The target, an OsmC family protein from Geobacteraceae: MKIDISFEGGQKVAASFPDGLQMLTDQPGADGAPGEAPTPFAYFLGSIGTCAGIYVLEFCKARQIPTDRVSLTQHIEFELDQQGKRRVSKVGLTINLPPEFPERYQKAIVKAAELCSVKKAIMHPPEFVVDYQVV

The starting design, an 80-residue minibinder: SLVERRYRYYIRRLNRAIRRARRKGNADKAEGLEVARSYLRISHRNGEAEDLFDKIQRVLDLAADDGVEGFYEKMLDIFN

The site lay on two helical stretches of the target. One ran from I54 to R63 and offered the aromatic rings of Y55 and F59 beside the charges of E58 and R63. The other ran from R104 to K120, with nonpolar A108, A112 and L115 set among basic side chains. The binder faced this surface with its second, third and fourth helices. All the structures and binding effects we will go through were computed, and none was measured.

We begin with Y72Q, in the binder's fourth helix. The tyrosine lay against the target's R104 and hydrogen-bonded to its backbone. Predicted affinity was lower than for the starting design, which remained the running best. The variant could not be placed on the target with confidence, so its contacts were unknown. Glutamine can also donate a hydrogen bond, but it may have lacked the ring's reach and flat surface.

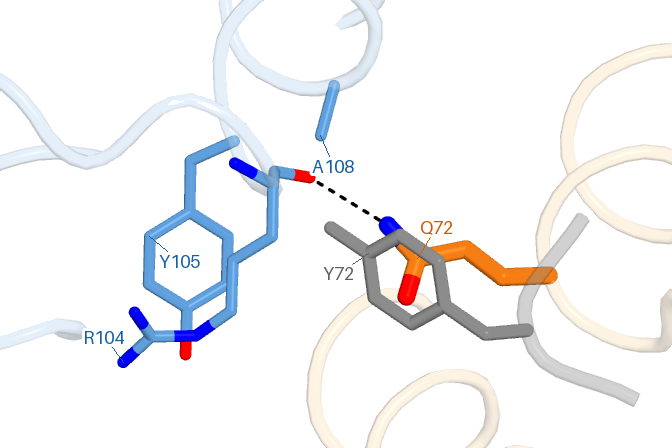
Y72Q near the target's R104, Y105 and A108, with the old side chain in gray, the new one in orange and target residues in blue. These views use one predicted model apiece and draw its polar contacts as dashes; a bond that most other predictions lack is treated as absent in the text.

In the second helix, E31S replaced a glutamate that formed a salt bridge with the target's R104 and both touched and hydrogen-bonded to its Y105. This design was predicted to bind far worse. No reliable binding geometry emerged. Serine is short and neutral, so it probably could neither reach those partners nor complement the arginine's charge.

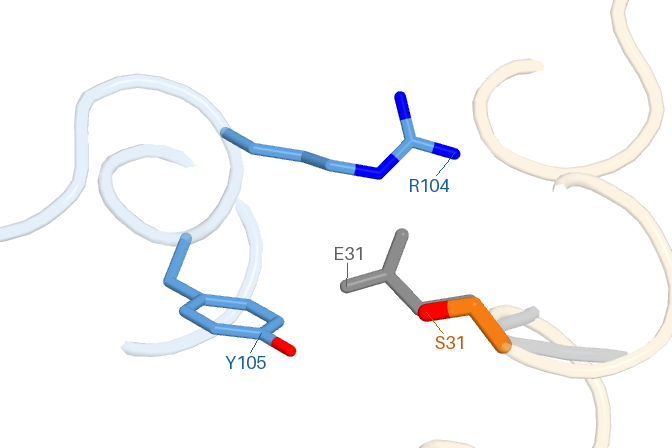
E31S, laid onto the earlier design's pose, beside the target's R104 and Y105.

E48V changed a glutamate in the third helix that rested against the target's S117. The mutation was predicted to be harmless, though no help, and it was not kept. Valine rested against the same serine, which suggested that this contact did not need a negative charge.

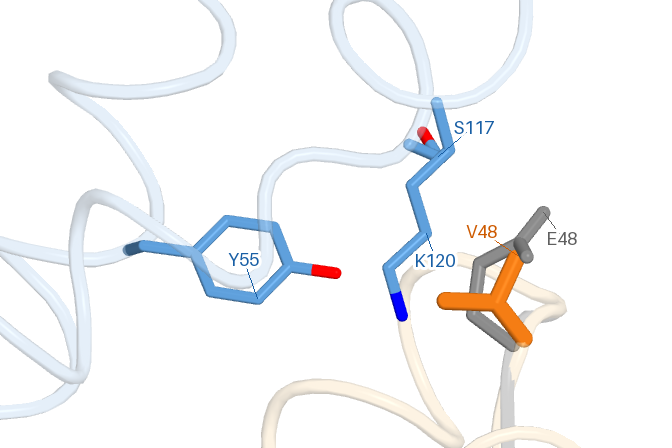
E48V with the target's Y55, S117 and K120.

Back in the second helix, S38D replaced a serine that only grazed the target's A62 and R63. Predicted affinity rose, and this design became the running best. The aspartate sat against A62 and formed a salt bridge with R63, which the binder's E34 had already engaged in the starting design. The likely benefit was that a nearly idle position now offered a complementary charge.

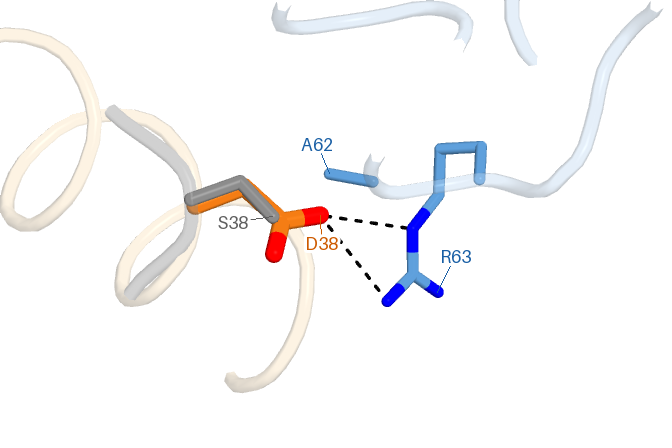
S38D with the target's A62 and R63.

With D38 in place, V35F altered a valine one helical turn away that made only glancing contact with the target's F59, Y105 and A108. Predicted affinity fell sharply. The modelled complex was too uncertain to read, but a phenyl ring may have been too large for the space between the helices. Light contact need not mean there is room to spare.

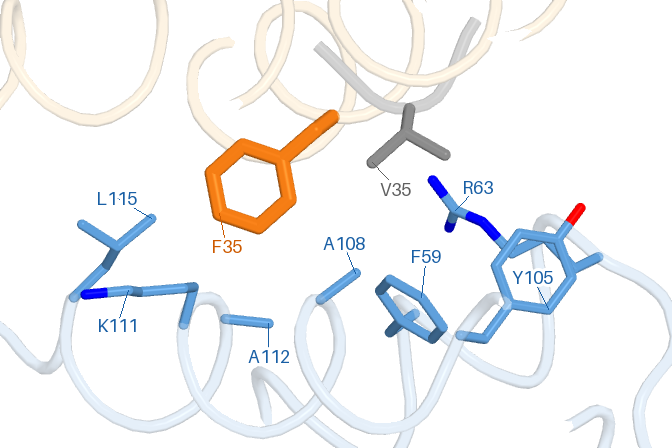
V35F among target residues including F59, Y105 and A108.

E48N returned to the third-helix glutamate, which in the running best both touched the target's S117 and hydrogen-bonded to it. The design was predicted to bind better and took over as the running best, carrying S38D/E48N. Asparagine stayed against S117 but made its hydrogen bond to the target's Y55. That new partner may explain the gain, since the valine tried earlier had no polar group to offer it.

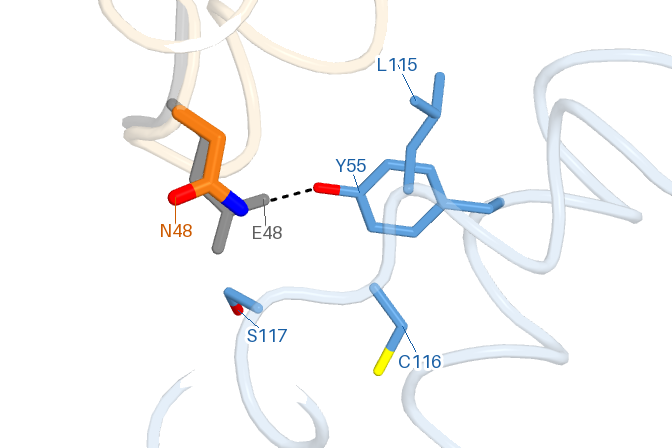
E48N with the target's Y55, L115, C116 and S117.

Next came I42H, at a second-helix isoleucine nestled against the target's Y55, E58 and F59. Predicted affinity was much lower. Histidine still met Y55 and E58 but lost F59. Elsewhere, the binder's D38 came away from the target's A62, and the binder's N46 and N48 lost their hydrogen bonds to E58 and Y55. A polar ring in this largely nonpolar spot seemed to unsettle its neighbors too.

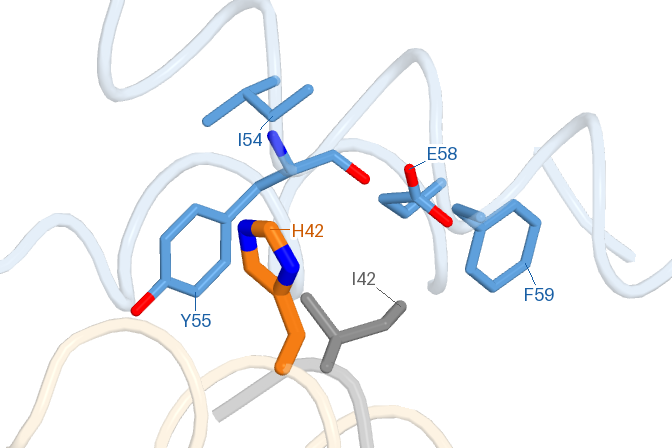
I42H with the target's I54, Y55, E58 and F59.

Y39V changed a second-helix tyrosine that spanned both stretches of the site, touching the target's F59, A108, K111, A112 and L115 and hydrogen-bonding to the backbone of A108. The mutation was predicted to be very harmful. Valine managed only a faint contact with L115, presumably because it was too short to fill the space the ring had occupied.

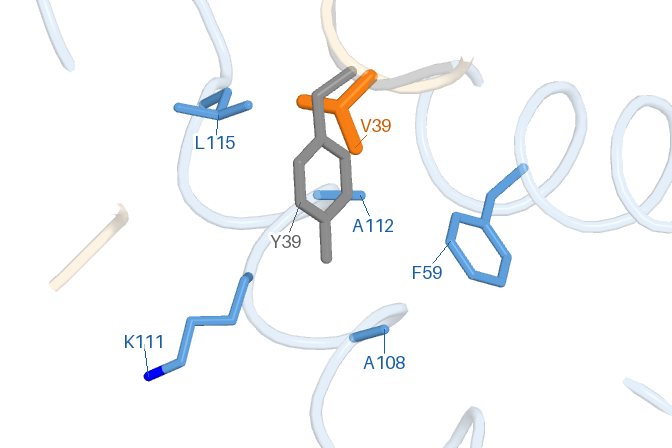
Y39V with the target's F59, A108, K111, A112 and L115.

Y39I put isoleucine in place of that same widely connected tyrosine. By the computed score, it was inferior to the running best. Isoleucine just brushed the target's A108 and L115, while the binder's V35 gained contact with the target's Y105. That contact and the extra carbon may have made the loss milder than with valine, but they did not replace the ring.

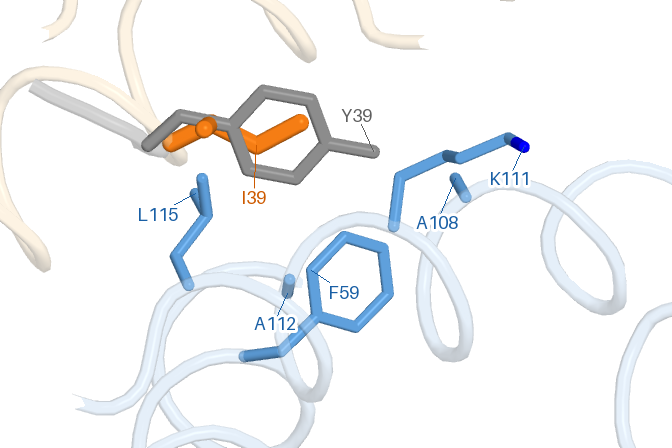
Y39I with the target's F59, A108, K111, A112 and L115.

I42M exchanged the isoleucine lying on the target's Y55, E58 and F59 for a longer, flexible side chain. Predicted affinity fell. Methionine kept all those partners, although the binder's N48 no longer rested on the target's S117. Nonpolar character alone was apparently not enough, and the stiffer isoleucine may have seated the helix better.

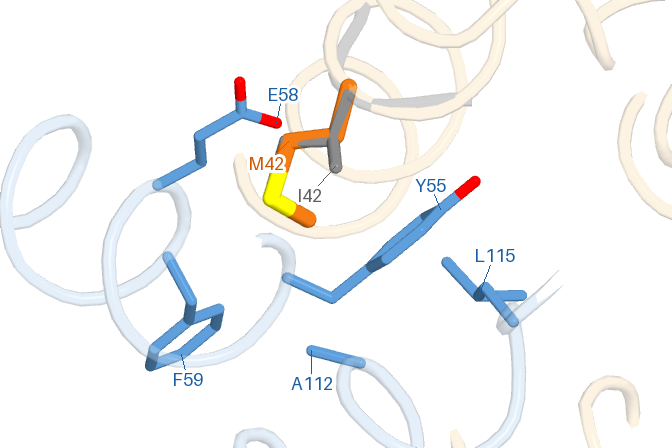
I42M among target residues including Y55, E58 and F59.

With I42L, the same isoleucine gave way to its isomer. This design was also predicted to bind worse. Leucine reached the target's Y55, E58 and F59, and again the binder's N48 parted from the target's S117. Taken with histidine and methionine, this pointed to a preference for isoleucine's particular shape, branched right next to the backbone.

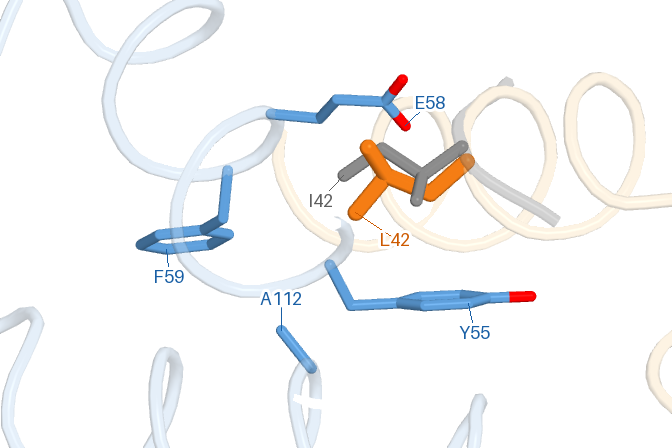
I42L with the target's Y55, E58, F59 and A112.

Y39F removed only the tyrosine's hydroxyl, the group that bonded to the backbone of the target's A108. Predicted affinity was about the same, and the running best kept its tyrosine. Phenylalanine gave up the hydrogen bond but preserved the packing against the target's F59, A108, K111, A112 and L115. The ring therefore seemed to supply most of this position's value.

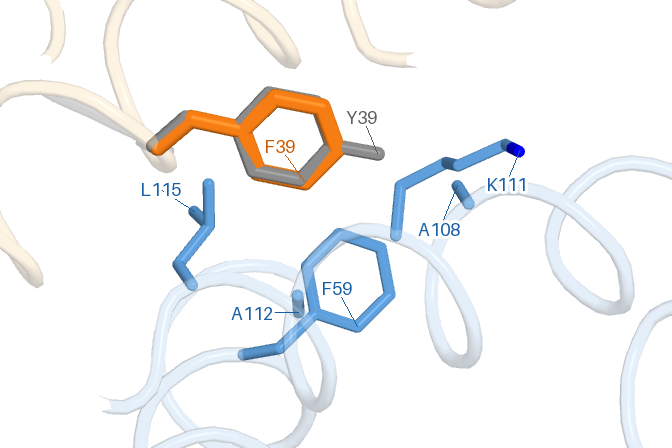
Y39F with the target's F59, A108, K111, A112 and L115.

Y39E placed a carboxylate where the tyrosine lay between the target's F59, K111 and L115. The design was predicted to bind far worse, and it yielded no trustworthy arrangement of the two proteins. Even with a lysine nearby, losing the ring and taking a charge out of water into a mostly nonpolar patch was probably too costly.

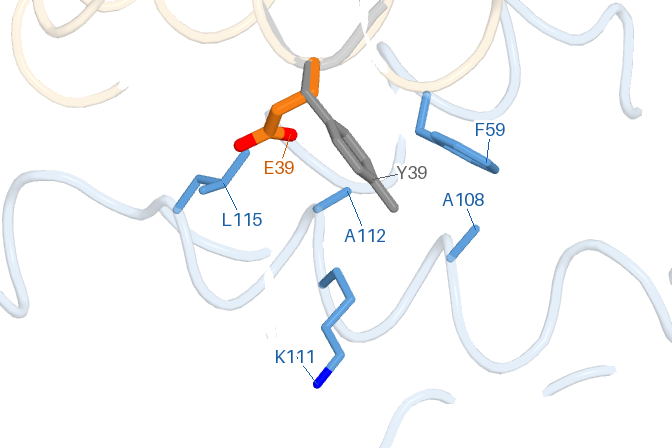
Y39E, laid onto the earlier design's pose, with the target's F59, A108, K111, A112 and L115.

Y39W offered the same patch a larger aromatic side chain than tyrosine. Predicted affinity was lower. Yet tryptophan touched the same target residues and even hydrogen-bonded to the backbone of A108, so the contacts did not explain the result. Its extra bulk may have strained a fit suited to a single ring.

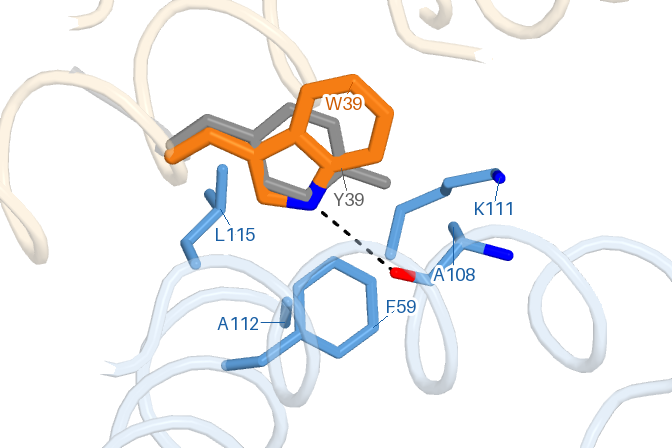
Y39W with the target's F59, A108, K111, A112 and L115.

At the binder's C-terminus, N80Y replaced a loop asparagine that hydrogen-bonded to the target's K111. The mutation was predicted to be harmful. Tyrosine only skimmed the target's K107 and K111, so a defined polar interaction appeared to have been traded for very little packing.

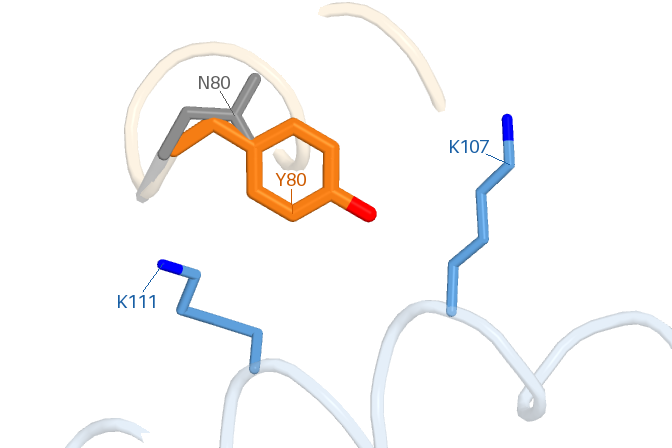
N80Y with the target's K107 and K111.

N46H changed a second-helix asparagine that leaned on the target's Y55 and hydrogen-bonded to its E58. Predicted affinity was higher, making S38D/E48N/N46H the running best. Histidine kept the hydrogen bond and packed against the target's I54, Y55 and E58, while the binder's F79 gained contact with the target's K111. The ring probably helped by adding surface while still doing the polar job of the residue it replaced.

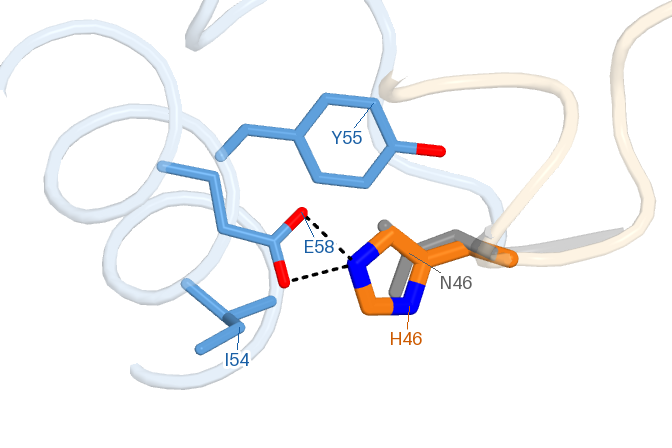
N46H with the target's I54, Y55 and E58.

On that background, E31K reversed the charge of the glutamate that lay against the target's R104 and Y105, salt-bridged to the first and hydrogen-bonded to the second. The design was predicted to bind worse. Lysine still touched R104 but brought positive charges together and lost Y105, which the binder's V35 now contacted. Like the serine variant, this suggested that the position needed an acid, although the two were made on different backgrounds and their losses were not directly comparable.

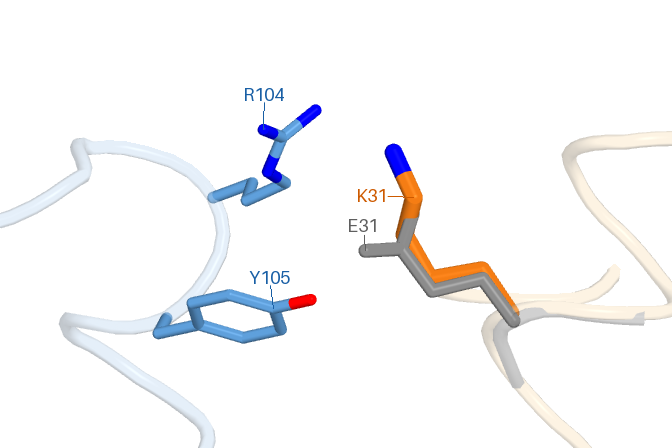
E31K with the target's R104 and Y105.

S43I enlarged a second-helix serine that scarcely reached the target's Y55 and L115. Predicted affinity was essentially unchanged, and the mutation was left out. Isoleucine did settle against Y55, but the binder's R45 stopped packing against the target's E58, and the binder's N48 lost both its hydrogen bond to Y55 and its contact with the target's S117. The gain and the losses plausibly cancelled.

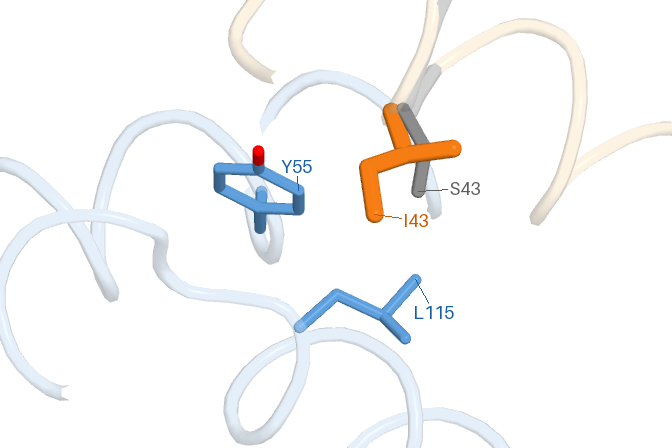
S43I with the target's Y55 and L115.

N80W put tryptophan in place of the terminal asparagine, which still hydrogen-bonded to the target's K111. Predicted affinity fell. The indole lay against the target's K107 and V110, and the backbone of the binder's F79 picked up a hydrogen bond to K111. These contacts did not readily account for the drop, though together with the tyrosine variant it suggested that a small polar residue suited this end better than a large ring.

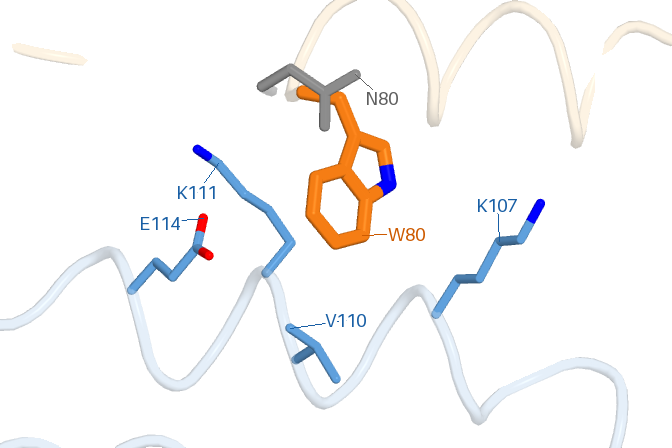
N80W with the target's K107, V110, K111 and E114.

The best design overall carried S38D/N46H/E48N. It was predicted to bind far better than the starting design, and its interface was modelled with confidence.

Its sequence: SLVERRYRYYIRRLNRAIRRARRKGNADKAEGLEVARDYLRISHRHGNAEDLFDKIQRVLDLAADDGVEGFYEKMLDIFN

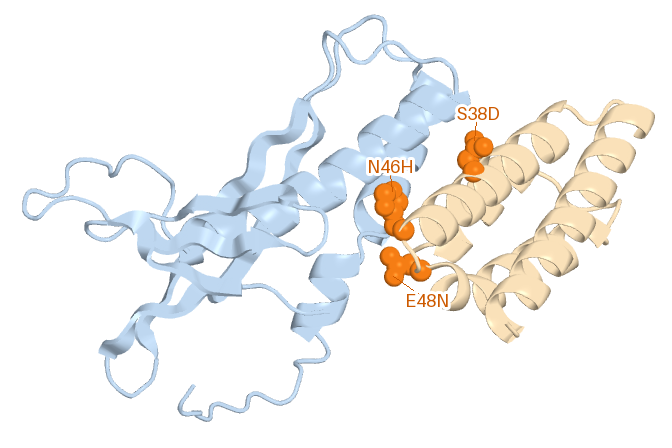
The whole final complex, with the target in pale blue, the binder in pale orange and the side chains changed by S38D/N46H/E48N as orange spheres.

So what did this target want from a binder? At the center, the predictions favored a closely fitted nonpolar pair: tyrosine or phenylalanine at binder position 39, over the target's F59, A108, A112 and L115, and isoleucine at 42, against its Y55 and F59. Around that pair they favored acids facing the target's arginines, with the binder's E31 at R104 and its D38 at R63. They also favored side chains that could both pack and hydrogen-bond, namely histidine at 46 by the target's E58, asparagine at 48 by its Y55 and S117, and tyrosine at 72 by its R104. At 80 they preferred asparagine, bonded to the target's K111. Salt bridges from the binder's D28, E34, R45, D51 and E73 also appeared in the model, but those positions were never varied.

The predictions argued against giving up the acid at binder position 31 or the ring at 72, against aliphatic, acidic or oversized residues at 39, against even conservative replacements at 42, and against bulky aromatics at 35 or 80. Overall, they favored keeping the shape of the nonpolar center and improving the polar contacts around it.